# Design review: a minibinder for an Acinetobacter HicA toxin

The target was a HicA family toxin from a type II toxin-antitoxin system of Acinetobacter.

Target sequence: MFISETNKEFKDMNISNNRTIDRAAKALIKEGWTYRQSKGGHVVLKDPKTGFSLPAPVSPSCHRAEKNWLSAVKKIRQGVRP

Starting binder, 87 residues: QKREERKARLLRLFNKLKHKASQSGNDEDDILEYWVDFFIDEIEENEDGEEADEEDVMELFNNYGDYFDEAALELLKEILAELEKQQ

Backbone model:
């Protein structure tokens, strides 16, 4: 079940060990994105405006993973869904 | 249990799905390809962790199913069936 920022506990969560992703994910939740925590412990974020969702990697292996995540966030914000 | 065999079957299915997602070149496929790469990375990098989470695969099916062709949807169904066998 996706949860909104009204659950203030998201601010204390460690969404990702990658600092850039962690800060960006929390900013998205503050902007109105919802989130859920999966059974495996990672967080899935959802843009309520477009309906697209995206998992946040807990321990991304390289800087490419960070870049790819941020690029996917940008595409979701642009409303790529037809 | 035969976790290594199960992981190998899942990786094979996800890699087939990745090939399908990458063939179209559409912007929506970049998001789908990110999800598939995420699953592959979790399976490959996780020595003692869980395989793909069925809820996350259902999310891909429910939210992005309209962007898959029939063959890709069958791959998703095979993945879900494999995850249900993890009991």
């Amino acid at each position: 079940m996706f949860i909104s920022e009204t659950n203030k506990e998201f601010k204390d969560m460690n969404i990702s060990n990658n600092r850039t992703i962690d800060r960006a994910a929390k900013a998205l939740i503050k902007e109105g994105w919802t989130y859920r925590q999966s059974k495996g412990g990672h967080v899935v974020l959802k843009d309520p405006k477009t309906g697209f969702s995206l998992p946040a990697p807990v321990s991304p292996s390289c800087h490419r993973a960070e870049k790819n995540w941020l690029s996917a966030v940008k595409k979701i914000r642009q409303g790529v869904r037809p | 249990q035969k976790r290594e065999e199960r992981k190998a079957r899942l990786l094979r299915l996800f890699n087939k799905l990745k090939h399908k997602a990458s063939q179209s070149g559409n912007d929506e496929d970049d998001i789908l390809e990110y999800w598939v790469d995420f699953f592959i990375d979790e399976i490959e990098e996780n020595e003692d962790g869980e395989e793909a989470d069925e809820e996350d695969v259902m999310e891909l099916f429910n939210n992005y199913g309209d962007y898959f062709d029939e063959a890709a949807l069958e791959l998703l169904k095979e993945i879900l069936a494999e995850l249900e066998k993890q009991q």

The site spanned the target's strands (including R36, H42 and F52 to P55), a helical face from R64 to I76, and loops that included V80 to P82. Every structure and every effect on binding came from computational prediction, not measurement. Below, residues belong to the binder unless marked as the target's.

## The central helix and the loop before it

In round 1, the E4R/Y34V edits seemed to help predicted binding, and the variant became the working design. On helix 2, Y34 had rested against target L54, P55, N68 and W69; the smaller valine kept all but L54. Position 4, on helix 1, made no lasting contact either way. Elsewhere, E33 gained a salt bridge to target R64 and E42 a hydrogen bond to target S38, while some packing around the start of helix 2 was lost, suggesting that the helix had settled differently.

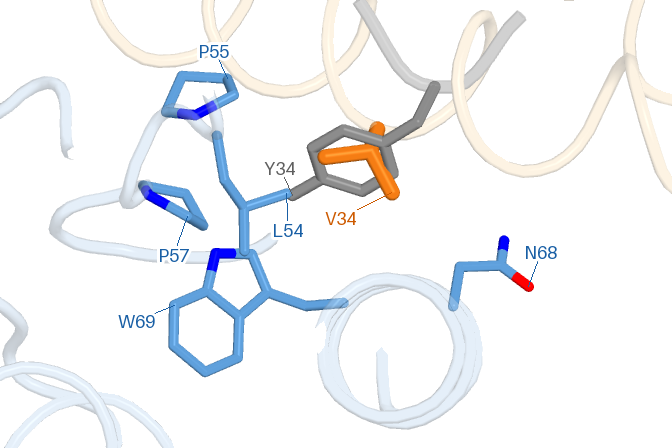
Y34V beside target L54, P55, N68 and W69, with the old side chain gray, the new one orange and target residues blue. Here and below, any dashes link polar atoms that lie close in one sampled model; the discussion ignores those that don't recur across predictions.

In round 2, the K20L/E28Y variant was predicted to bind better than the working design and replaced it. Loop residue E28 had no steady partner by then, whereas tyrosine offered a ring to the nonpolar target V80. Y67 also gained contacts with target F52 and V80. Position 20 stayed off the interface, though an indirect contribution remained possible.

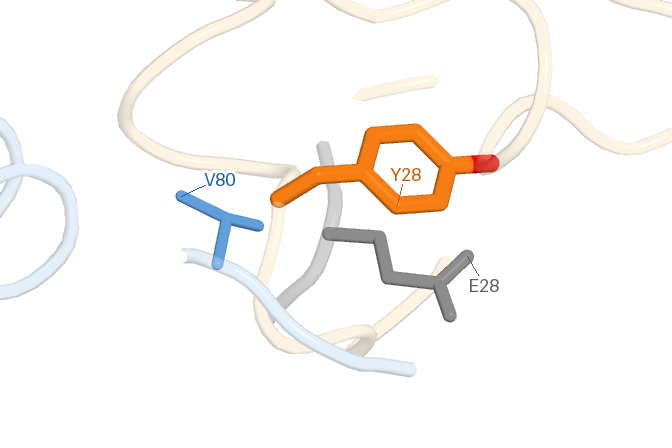
E28Y beside target V80.

With F38S/E50Q in round 3, the modelled binder held the target less firmly, and the edits were dropped. F38 on helix 2 had covered target S38, H42 and P55. Serine still touched target P55 and hydrogen-bonded to target H42, while loop residue Q50 newly bonded to the target K39 backbone. These polar gains probably could not replace the surface buried by the ring.

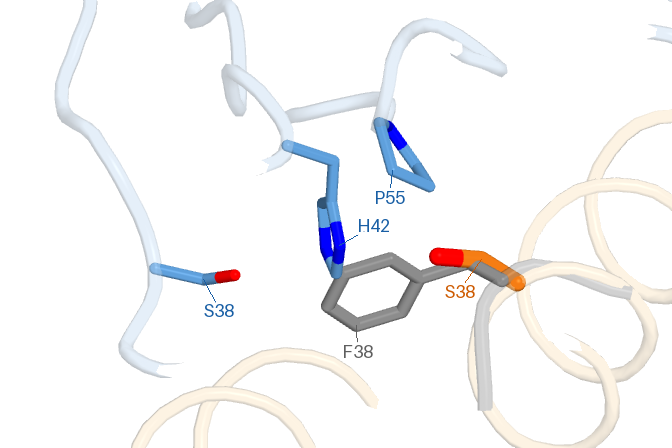
F38S with target S38, H42 and P55.

Round 4's D27P/Y28N edits appeared to improve computed binding and were kept. Position 27 retained its backbone hydrogen bond to target K75, while N28 traded packing against target V80 for a hydrogen bond to the target R81 backbone. Proline may have stiffened the loop, but neither edit was tested alone.

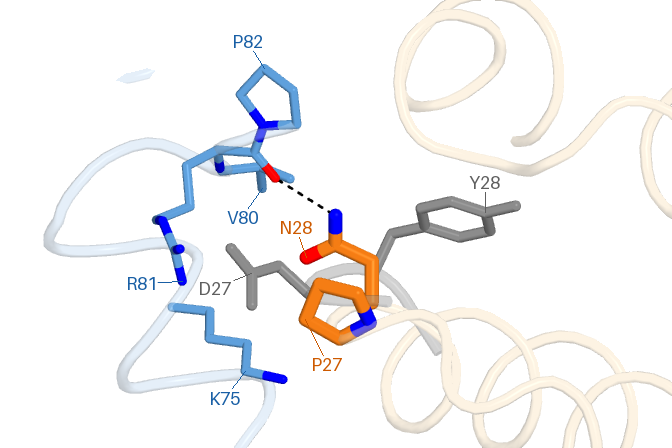
D27P and Y28N near target K75, V80 and R81.

Next to the working design, round 5's S22M/N28Y variant was predicted to bind worse and was set aside. M22 on helix 1 grazed target R64, where serine had made no steady contact. Y28 kept the bond to target R81 and added packing against target V80, but Y67 left target F52. The bulkier residue may have disturbed its neighbours.

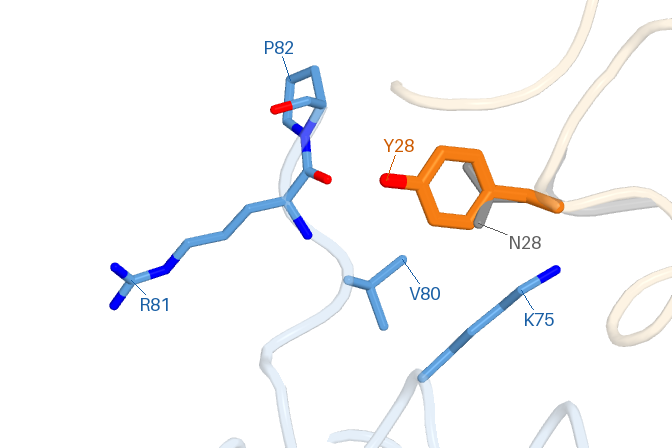
N28Y near target K75, V80 and R81.

## The target's strands and terminal loop

With E42D/E59D in round 6, the predicted hold on the target was far weaker, so both glutamates stayed. On helix 2, D42 kept its hydrogen bond to target H42 but lost those to target S38 and G40. On helix 3, D59 kept the salt bridge to target R36 but lost target F2 and S53. Charge was unchanged, so reach probably mattered at one or both positions.

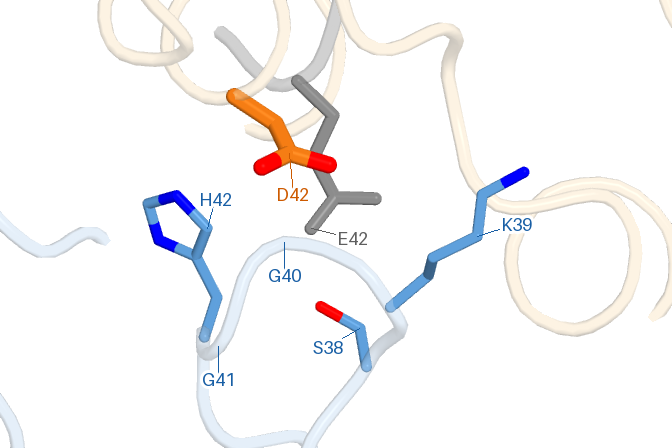
E42D beside target S38, G40 and H42.

In round 7, W35T/Y67W seemed to hurt predicted binding badly and was rejected. W35 on helix 2 had lain across target S53 to P55 and hydrogen-bonded to the target S53 backbone; threonine reached only target P55. Loop residue Y67 had touched target F52, V80, R81 and P82; tryptophan kept only the first. Either loss could have been costly.

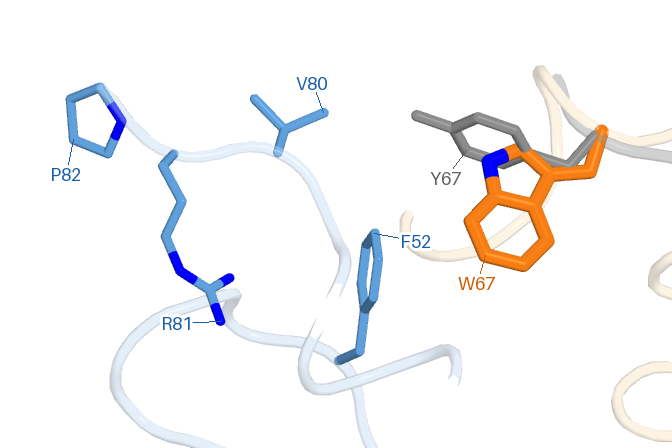
Y67W with target F52 and V80 to P82.

Round 8's P27E/N28Q variant was computed to bind far worse than the working design and was discarded. E27 preserved the backbone bond to target K75, but the longer Q28 lay against target V80 instead of bonding to target R81. I31 and Y64 both lost target V80, consistent with a shifted loop.

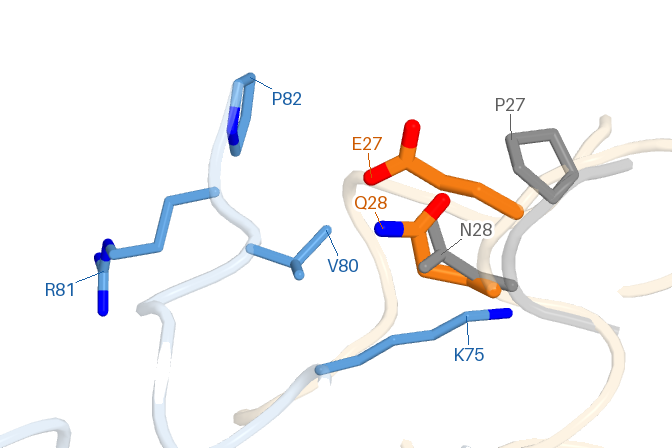
P27E and N28Q near target K75, V80 and R81.

With N28I/F38S in round 9, the binder was expected to hold the target far less firmly, and neither edit was retained. Isoleucine, whose side chain cannot hydrogen-bond, exchanged the bond to target R81 for contact with target V80. Serine at 38 kept only target P55. Both variants lacking F38 had fared poorly, though each carried a second edit.

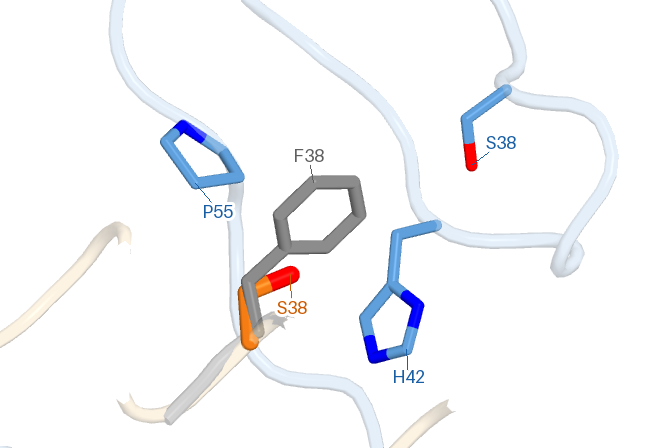
F38S beside target S38, H42 and P55.

Round 10's E45R/Y67F edits seemed to do little to predicted binding and were not adopted. E45 on helix 2 had only brushed target H42, and arginine found no steady partner. F67 preserved the tyrosine's packing against target F52 and V80 to P82, suggesting that the ring mattered more than the hydroxyl.

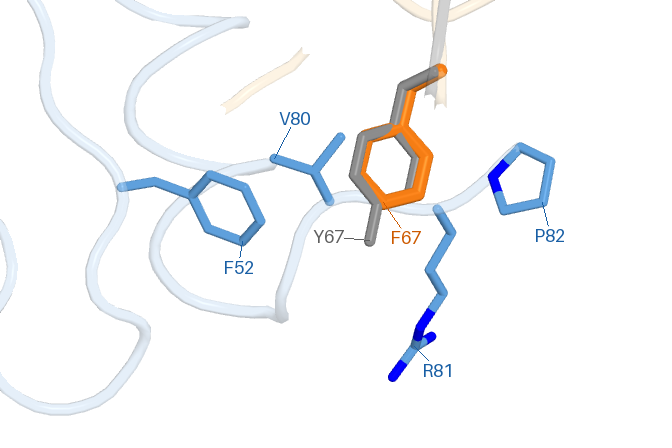
Y67F with target F52 and V80 to P82.

## The target's helical face

In round 11, the D30G/E45M variant bound worse in the prediction than the working design, which stood. D30, early in helix 2, had touched target N68, hydrogen-bonded to target S71 and formed a salt bridge with target K75. Glycine merely grazed target N68, and the hydrogen bonds from P27 and N28 also vanished. M45, like the glutamate, hardly reached the target, making position 30 the likelier cause.

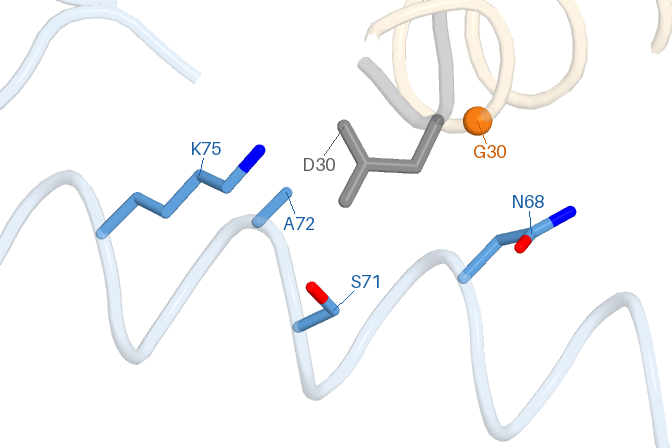
D30G facing target N68, S71 and K75.

With D30S/Y67F in round 12, the modelled hold was weaker, and the pair was dropped. S30 touched target N68 and hydrogen-bonded to target K75, but lacked the salt bridge and the bond to target S71. F67 again kept its packing and had appeared harmless in round 10, which pointed to the missing carboxylate.

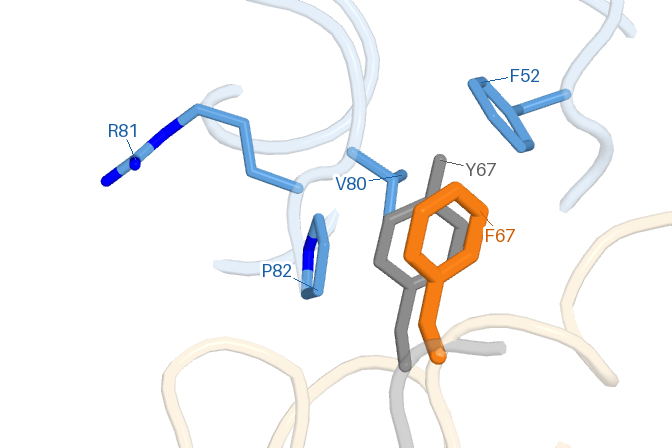
Y67F beside target F52, V80, R81 and P82.

In round 13, E33W/N63L seemed to strengthen predicted binding and entered the working design. On helix 2, position 33 gave up a salt bridge to target R64 and a hydrogen bond to target N68, instead laying its ring across target R64, A65 and N68. On helix 3, L63 stayed against target F52 but lost the asparagine's hydrogen bonds to target S53. S22 and D41 gained hydrogen bonds to target R64 and H42, respectively. Added nonpolar burial may have outweighed the polar losses.

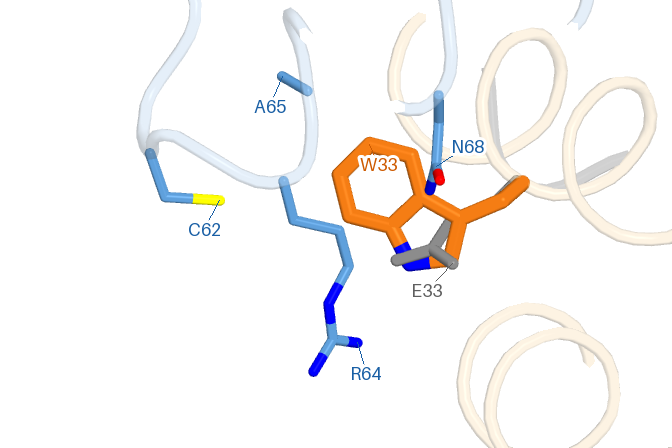
E33W against target R64, A65 and N68.

Compared with that working design, round 14's P27Y/D41N variant was predicted to bind far worse and was rejected. Y27 kept the backbone bond to target K75, added packing against target K75 and R81, and hydrogen-bonded to target Q78. On helix 2, N41 lost the bond to target H42, and S22 and E42 also lost hydrogen bonds. Those losses, or a looser loop without proline, may have outweighed the new contacts.

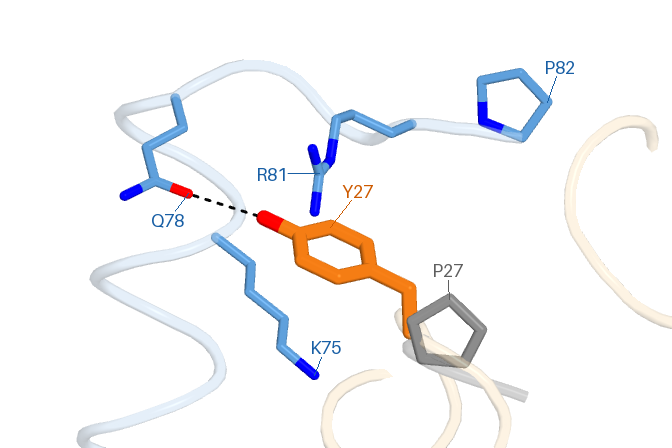
P27Y near target K75, Q78 and R81.

## Around target F52 and H42

With L13K/L63N in round 15, the computed hold was far weaker, so both leucines remained. N63 still touched target F52 and recovered its hydrogen bonds to target S53, but Y67 lost target F52 and D41 lost target H42. Position 13 on helix 1 had no steady target contact in either form. Lysine there might have disturbed the binder's own packing, so the round did not isolate the value of L63.

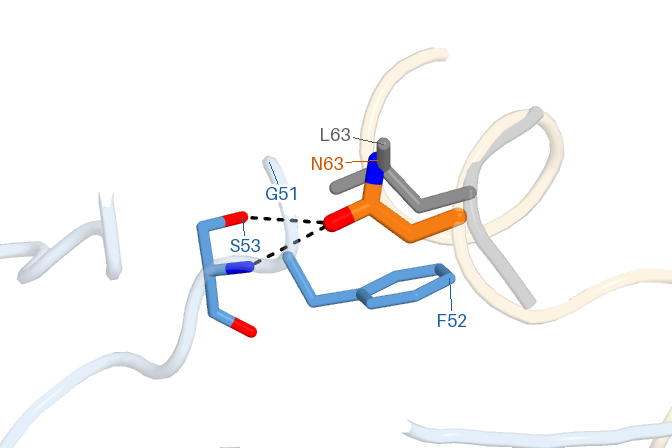
L63N beside target G51, F52 and S53.

Round 16's E42R/E50Q edits appeared to hurt predicted binding greatly and were discarded. E42 had hydrogen-bonded to target S38, H42 and the G40 backbone. Arginine bonded to target S38 and the K39 backbone but only leaned on target H42, and it brought positive charge to an already basic patch, a plausible penalty. Q50 lost a marginal contact with target K39.

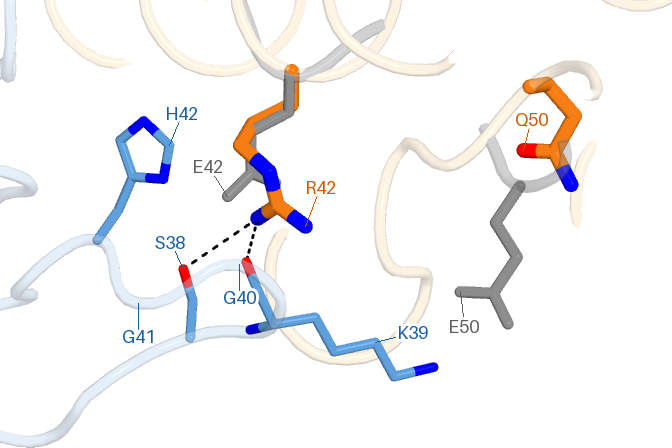
E42R and E50Q near target S38, K39, G40 and H42.

## The whole interface

The best design came from round 13 and carried E4R/K20L/D27P/E28N/E33W/Y34V/N63L relative to the start. It was predicted to bind far better than the starting binder, with a confidently modelled interface.

Final sequence: QKRRERKARLLRLFNKLKHLASQSGNPNDDILWVWVDFFIDEIEENEDGEEADEEDVMELFNLYGDYFDEAALELLKEILAELEKQQ

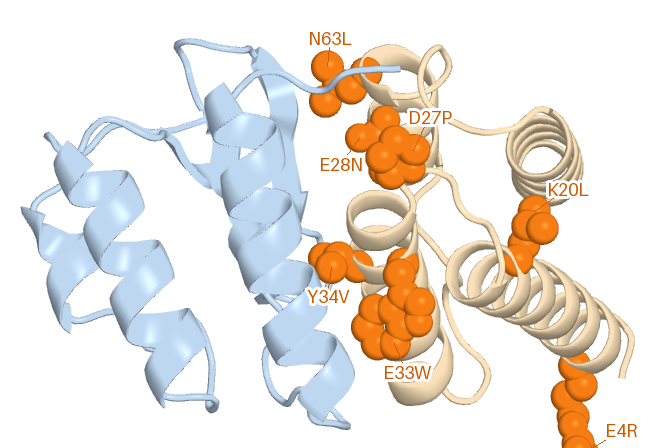
The final complex, with the target pale blue, the binder pale orange and side chains that differ from the start as orange spheres.

The predictions favored a nonpolar centre, with a compact V34 and aromatic W35 and F38 around target P55, and W33 across the target helix. L63, Y64 and a tyrosine or phenylalanine at 67 covered target F52, while I31 met target A72 and V80. At the edges they favored acids: D30 for target S71 and K75, D41 for target H42, and full-length glutamates at 42 and 59 for target S38 and H42 and target R36 and S53, respectively. The loop did best with P27 and N28.

The predictions argued against shrinking 35 or 38, enlarging 67 to tryptophan, replacing the loop pair, putting lysine at 13, and shortening, neutralising or reversing those acids. Because edits came in pairs, each single-position preference remained an inference.